The antibody covered a mostly helical surface of a tetratricopeptide repeat protein from Stenotrophomonas, where exposed aromatic and aliphatic side chains lay among charged ones.

Target sequence: MDIRSAKLLLESGDLDGARKQLLEIVERDPSSERAWLLLVGLGFRTNDANLSLQALRQLEKIRPRDAFVVSGLVDCLIQLERYGEAKEVIRAFSDAAVPGTPAHDTVLQEHRRALQFINDRLEAAGKSSGSP

Starting antibody Fv: VH: QVQLVQSGAEVKKPGSSVKVSCKASGGSNNLFVMSWVRQAPGQGLEYLGYIRFIYDAPRYNQKFKGRVTITADKSTSTAYMELSSLRSEDTAVYYCARSLSFFLFLGGLAYWGQGTMVTVSS VL: DVVMTQSPLSLPVTLGQPASISCRSSQSLNEYDGGGDFYWFQQRPGQSPRRLIYKGSNRDSGVPDRFSGSGSGTDFTLKISRVEAEDVGVYYCMQSSQLPYTFGQGTKLEIK

In silico complex, binder last:
């Protein structure tokens, strides 16, 4: 099974078939950037933030400090209400960010807004956070 | 099935403001990016900005420099676009459009509202 | 702002014949997310725009396979292998590499 076959299943709306094929592809080749990217999209299409998060954590190993991957990680963690983890992803990216691309600058601006939201949620929960 | 229903047509005087609503329904959650796009009569499409619905974080086309405000009400699944200091060249159909998911870099604009005609005339 | 330039702006086509629309960006579009930051939309007369192609070459669900997108960098193409009467309308390309996202001027497809 190859990427083109899985992509055709996505386009036809056979999301279960695409999921199975993509998971087989990444099992055989965990470095398949394209397959992980398709799994990210599939998870968002099917409202499965855990699938998208899994794929994004694998992409993070392949593309460290990538604006696309980091933005997706924060979005999945916010959706899962894992605010402490989302805050840590934001902090790590901000500490290591290299200015110079529009995508990086966009993500940094989004992170400032997301951090405000995250901190408000953590305060409202009465400090139920387990963050270091 | 995702549906976006916008508020009705408006006729406005120059210098006033307009606030267009866009109610999202038929989706599984409020985890999407809502964009606003306008189209002047007989013209092309112009991007105004977007908002990430869940944490009320708008981004704007700088061309509108402080005239456009995009907000969201999560409790009603409704986004709003307000354009102030209206001029005749703001006469256009205003569309909301949302992403399939809230992932920013998927670009969005997958589902479109029916459009809201805003006419600015003296 | 990134300028998107479409060609042609008017496209009369005989039913059943192929059609091709070009879009050129004033600067290279990002491709680091598994596809171009590039889209195609269709607007039929009197209707809202509809997304056809996302991330360079991906057809949205329910879009007929006679539509295909291709290209990279600065040059992108939408092809319709056999034009049908329902394809009448205006076609727009769009970039999302940087805000503001920008559209091409539109290509009006008409049946001869």
């Amino acid at each position: 099974m190859d990427i083109r076959s899985a992509k055709l299943l996505l386009e036809s709306g056979d999301l279960d078939g695409a999921r199975k094929q993509l998971l087989e592809i990444v099992e055989r080749d965990p470095s398949s950037e394209r397959a992980w990217l398709l799994l990210v999209g599939l998870g968002f299409r099917t409202n499965d933030a855990n699938l998208s998060l899994q794929a994004l954590r694998q992409l993070e190993k392949i593309r460290p400090r990538d604006a696309f991957v980091v933005s997706g990680l924060v979005d999945c963690l916010i959706q899962l209400e894992r605010y402490g983890e989302a805050k840590e992803v934001i902090r790590a990216f901000s500490d290591a960010a290299v200015p110079g691309t529009p995508a990086h600058d966009t993500v940094l601006q989004e992170h400032r807004r997301a951090l405000q939201f995250i901190n408000d949620r953590l305060e409202a929960a009465g400090k139920s956070s387990g963050s270091p | 099935q995702v549906q976006l229903v916008q508020s009705g047509a408006e006729v406005k005087k120059p210098g006033s403001s307009v606030k267009v609503s866009c109610k999202a329904s038929g989706g599984s959650n409020n985890l999407f990016v809502m964009s606003w796009v306008r189209q002047a009569p007989g013209q092309g499409l112009e991007y105004l900005g977007y908002i990430r619905f869940i944490y009320d974080a708008p981004r704007y086309n700088q061309k509108f420099k402080g005239r456009v405000t995009i907000t969201a009400d999560k409790s009603t699944s409704t986004a709003y676009m307000e354009l102030s200091s209206l001029r005749s060249e703001d006469t256009a159909v205003y569309y909301c459009a949302r992403s399939l998911s809230f992932f920013l870099f998927l670009g969005g604009l997958a589902y479109w509202g029916q459009g809201t005609m805003v006419t600015v005339s003296s | 702002d990134v300028v998107m330039t479409q060609s042609p702006l008017s496209l009369p086509v005989t039913l059943g014949q192929p059609a091709s629309i070009s879009c050129r960006s004033s600067q290279s579009l990002n491709e680091y997310d598994g596809g171009g930051d590039f889209y195609w939309f269709q607007q039929r007369p009197g209707q809202s725009p509809r997304r056809l192609i996302y991330k360079g070459s991906n057809r949205d669900s329910g879009v007929p396979d006679r539509f295909s997108g291709s290209g990279s960098g600065t040059d992108f193409t939408l092809k319709i292998s056999r034009v049908e009467a329902e394809d009448v309308g205006v076609y727009y390309c769009m970039q999302s590499s940087q805000l503001p996202y920008t559209f091409g001027q539109g290509t009006k497809l008409e049946i001869k």

Every structure and binding outcome described here was computed rather than measured. Antibody residues carry the prefix H: (heavy) or L: (light) and are numbered sequentially along each chain; target residues have no prefix. Each round began from the current lead, initially the starting design.

## Round 1: L:S97

Replacing S with D at position L:97 left predicted affinity about the same. The pose shifted, but neither side chain at this CDR-L3 position made lasting contact with the target. Serine stayed.

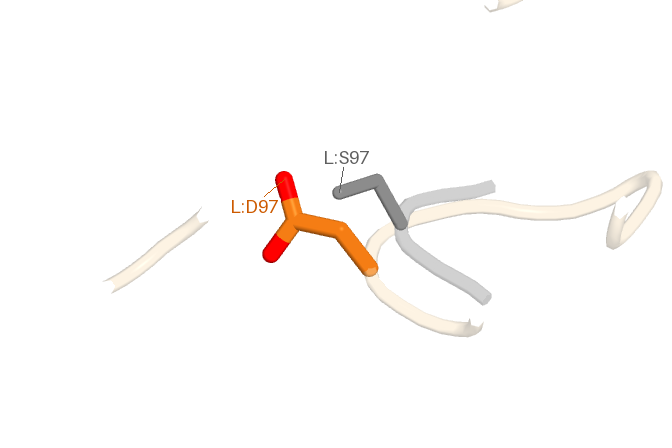
S to D at position L:97, with the old side chain gray and the new one orange; target residues, blue in close-ups, are too distant to appear. Only one of the repeated predictions is pictured each time, with dashes for its possible hydrogen bonds; only those that persist from model to model count as bonds in the text.

## Round 2: H:F102

The replacement of F to R at position H:102 was predicted to impair binding. This CDR-H3 phenylalanine had rested against F44 and D75. Losing its ring may have been costly, although the variant could not be placed reliably. It was discarded.

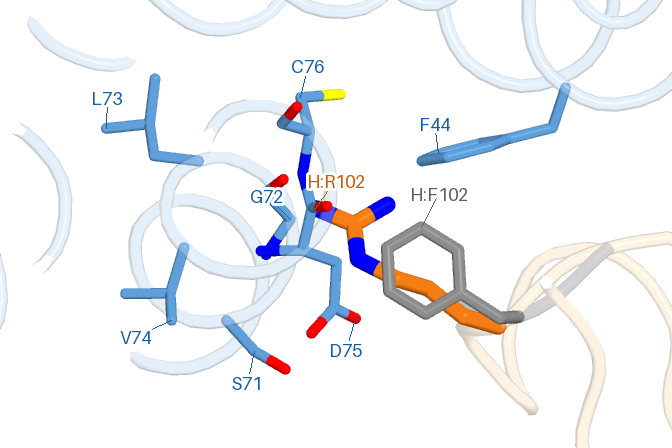
F to R at position H:102, laid onto the earlier pose near F44 and D75.

## Round 3: L:N58

With N to S at position L:58, predicted affinity fell. The CDR-L2 asparagine had only grazed K7 and E11, and the variant's pose was uncertain, so the contacts offered little explanation. Asparagine was retained.

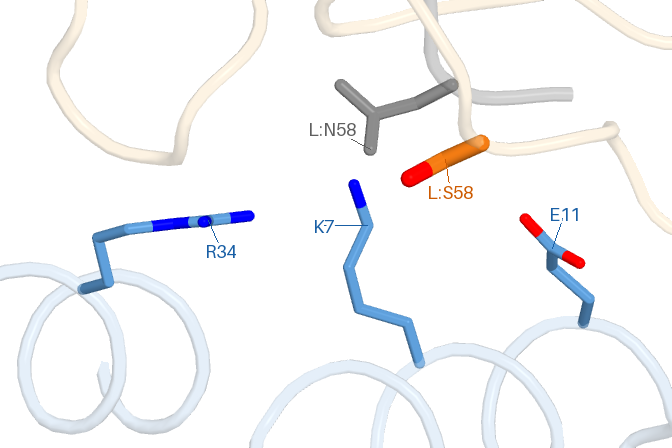
N to S at position L:58, near K7, E11 and R34.

## Round 4: H:P58

Changing P to T at position H:58 increased predicted affinity and gave a new lead. This CDR-H2 residue traded a glancing contact with R113 for one with Q109, while H:Y55 gained packing against R113. Removing proline's backbone constraint may have let the loop settle.

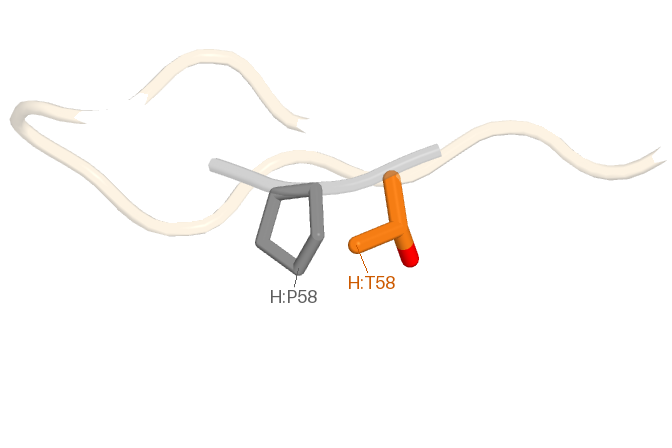
P to T at position H:58, with no target residue close enough to draw.

## Round 5: L:E31 and L:D37

Together, E to Y at position L:31 and D to F at position L:37 raised predicted affinity greatly, and both were kept. Neither CDR-L1 acid had engaged the target steadily. Now both rings lay against F68, and the tyrosine hydrogen-bonded to D66.

As the pose shifted, H:L31 gained F44 and D75, while some contacts lapsed, including that of H:I54 with F117. Covering F68 probably drove the gain, but neither replacement was tested alone.

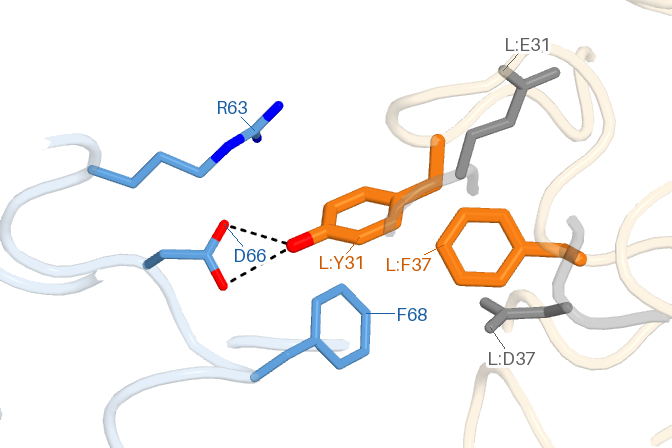
E to Y at position L:31 and D to F at position L:37, near R63, D66 and F68.

## Round 6: H:L31 and H:F102

Combining L to I at position H:31 with F to P at position H:102 hardly altered predicted affinity. In CDR-H1, isoleucine preserved leucine's contacts with F44, D75 and Q79. Proline lost V40 and L56 but kept F44 and reached D75; new packing by H:F105 and H:L106 may have compensated. Neither was adopted.

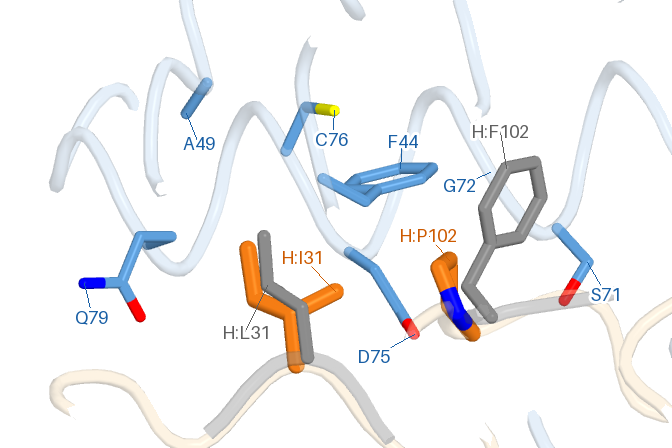
L to I at position H:31 and F to P at position H:102, near F44, D75 and Q79.

## Round 7: L:Y31 and L:Q98

A variant with Y to H at position L:31 and Q to L at position L:98 was far less likely to bind, by the model, and was dropped. Histidine still met F68 but lacked the hydrogen bond to D66, whereas leucine in CDR-L3 touched P102 as glutamine had. The pose moved, separating H:L31 from F44 and D75. The contacts implicated histidine without isolating its effect.

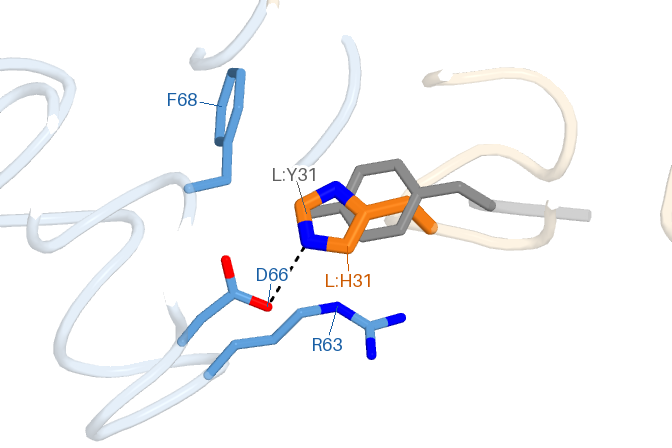
Y to H at position L:31, near R63, D66 and F68.

## Round 8: H:A57 and H:R59

After A to E at position H:57 and R to N at position H:59, predicted affinity fell sharply. Alanine had nestled against E110 and R113; glutamate formed a salt bridge with R113 in a different pose. The shorter asparagine lost arginine's hydrogen bonds to T106 and Q109, a loss the bridge apparently could not offset. Both CDR-H2 replacements were rejected.

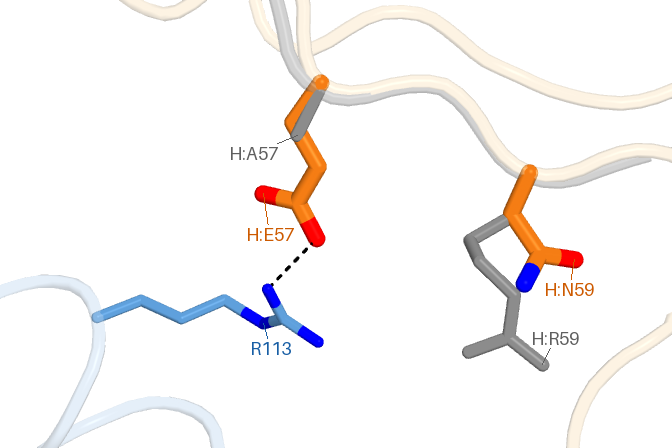
A to E at position H:57 and R to N at position H:59, near R113, with the old binder laid onto the new pose.

## Round 9: H:F102

The variant with F to Y at position H:102 was predicted to bind about as well as the current lead, which stood. Tyrosine kept F44, exchanged V40 and L56 for S71 and G72, and hydrogen-bonded to the backbone of F68 and G72. Polar gains seemingly balanced hydrophobic losses.

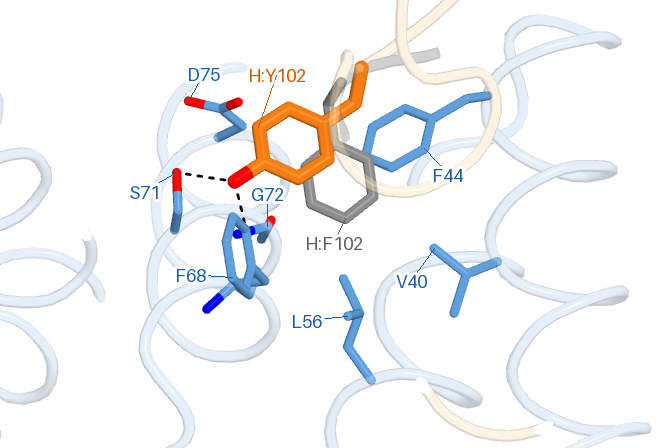
F to Y at position H:102, near F44, F68, S71 and G72.

## Round 10: H:D56 and L:Y32

Pairing D to G at position H:56 with Y to S at position L:32 was predicted to improve binding, and both entered the lead. Position H:56 only brushed R113, before and after. The tyrosine had lain against E33, L37 and R63; serine hydrogen-bonded to E33. Its smaller size may have made room for L:Y31, which gained a hydrogen bond to R63 and packing against R63 and D66, though glycine could also have contributed.

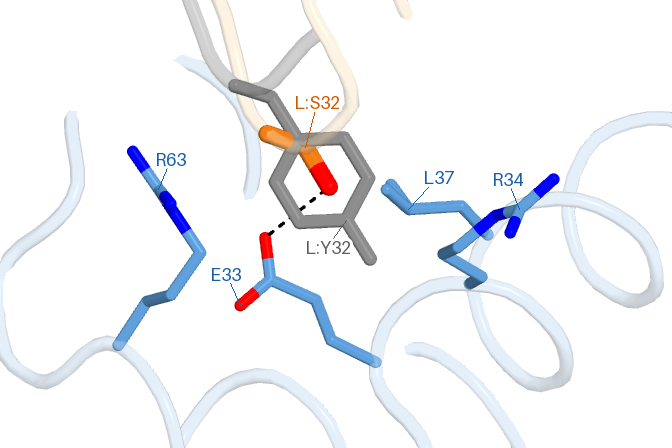
Y to S at position L:32, near E33, L37 and R63.

## Round 11: H:A57 and H:F102

With A to G at position H:57 and F to R at position H:102, the antibody was predicted to bind far worse. Glycine gave up alanine's packing against E110 and R113. Arginine formed a hydrogen bond to S71 and a salt bridge with D75, but abandoned L37, V40, F44 and L56 as the pose shifted. Uncovering that hydrophobic patch was probably expensive. Neither replacement survived.

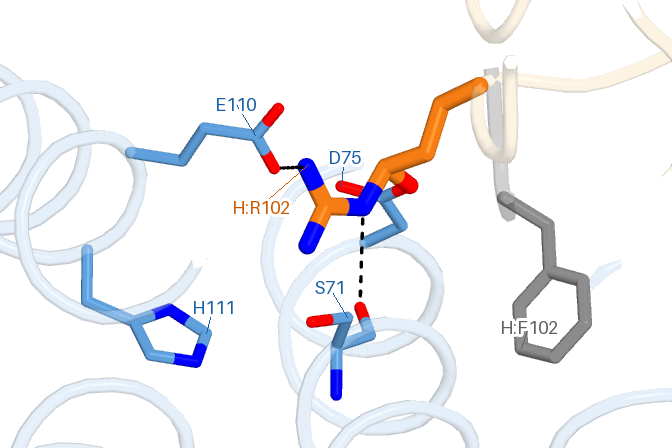
F to R at position H:102, near S71 and D75, with the old binder laid onto the new pose.

## Round 12: H:A57 and H:S101

Predicted affinity held roughly steady when A to G at position H:57 accompanied S to P at position H:101. Glycine again lost packing, while proline leaned on F44, which serine had only skimmed. This tolerance of glycine pointed to arginine as the main problem in round 11. The current lead was unchanged.

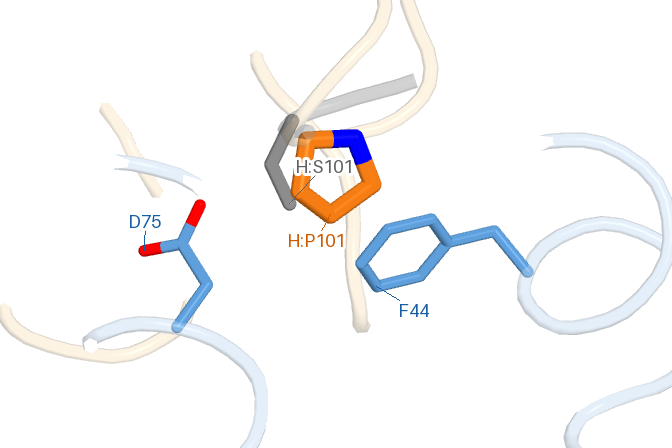
S to P at position H:101, near F44 and D75.

## Round 13: H:F103 and H:L104

The replacements F to I at position H:103 and L to V at position H:104 had little effect on predicted binding and were not kept. The smaller CDR-H3 residues lost packing against F68 and a faint contact with E110, respectively. Those contacts seemed dispensable, perhaps because other rings already covered F68.

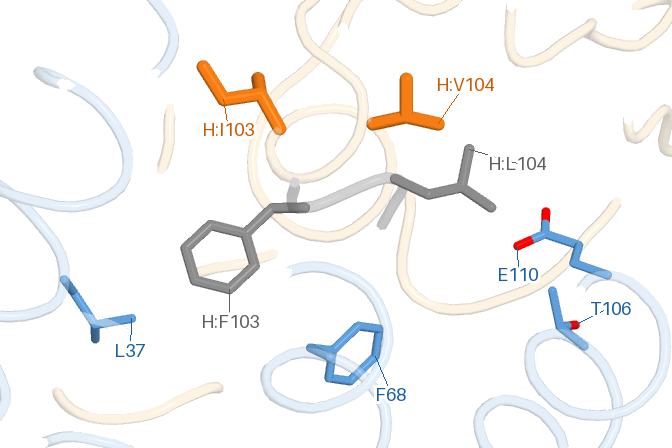
F to I at position H:103 and L to V at position H:104, near F68 and E110.

## Round 14: H:I54 and L:Y31

Predicted affinity decreased with I to L at position H:54 and Y to F at position L:31, so both were set aside. Leucine in CDR-H2 retained I78 but lost D75 and Q79. Phenylalanine preserved most of tyrosine's packing but, lacking a hydroxyl, lost the hydrogen bonds to R63 and D66. Either loss could have mattered.

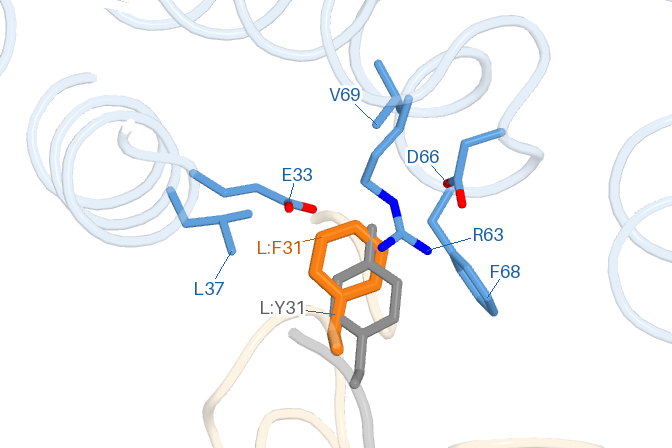
Y to F at position L:31, near L37, R63, D66 and F68.

## Round 15: H:L100

Changing L to N at position H:100 was predicted to impair binding severely. The CDR-H3 leucine had pressed against F44 and R45, whereas asparagine, similar in size but polar, found no stable partner. The pose shifted, and CDR-H1 lost contacts with N47 and F44, suggesting that leucine had anchored this edge. Leucine remained.

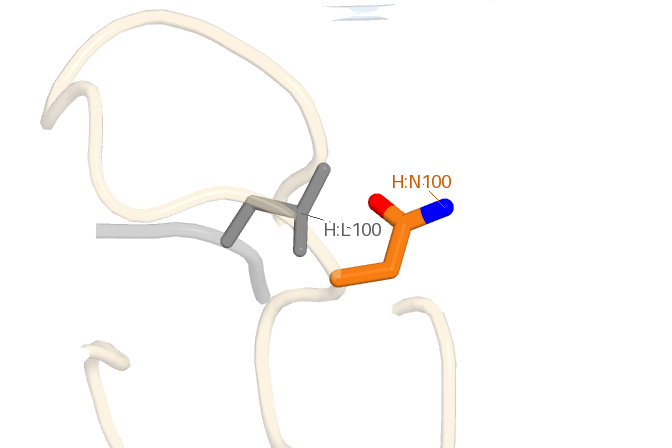
L to N at position H:100, with the old binder laid onto the new pose and no target residue close enough to draw.

## What the target wants from a binder

The round 10 design was the best overall and was predicted to bind far better than the start. It carried H:G56, H:T58, L:Y31, L:S32 and L:F37, and its interface was modelled with confidence.

Final design: VH: QVQLVQSGAEVKKPGSSVKVSCKASGGSNNLFVMSWVRQAPGQGLEYLGYIRFIYGATRYNQKFKGRVTITADKSTSTAYMELSSLRSEDTAVYYCARSLSFFLFLGGLAYWGQGTMVTVSS VL: DVVMTQSPLSLPVTLGQPASISCRSSQSLNYSDGGGFFYWFQQRPGQSPRRLIYKGSNRDSGVPDRFSGSGSGTDFTLKISRVEAEDVGVYYCMQSSQLPYTFGQGTKLEIK

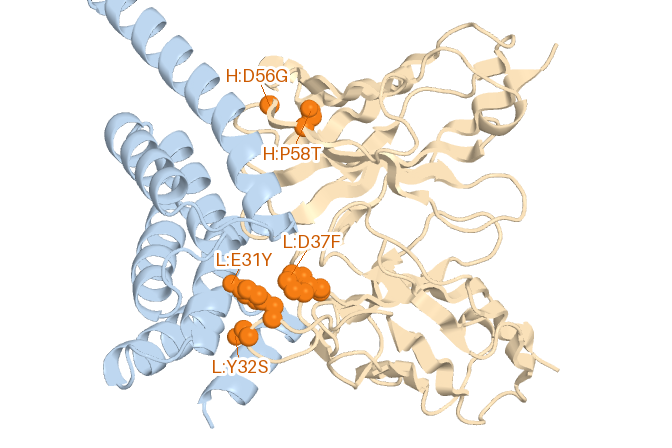
The final complex, with the target pale blue, the binder pale orange and the replaced side chains as orange spheres.

The predictions favor covering two hydrophobic patches and pairing with their polar rims. Around F68, they favor aromatic rings at L:31 and L:37, particularly a tyrosine at L:31 bonded to R63 and D66, with a small polar neighbor at L:32. Around F44, they favor a hydrophobic side chain at H:100 and an uncharged packing residue at H:102, where phenylalanine, tyrosine and, in a paired replacement, proline all served.

In CDR-H2, the favored arrangement has H:I54 against I78, H:R52 paired with D75 and E110, and the long H:R59 reaching T106 and Q109. The predictions argue against asparagine at H:100, arginine at H:102, and trading established packing or hydrogen bonds for a new salt bridge.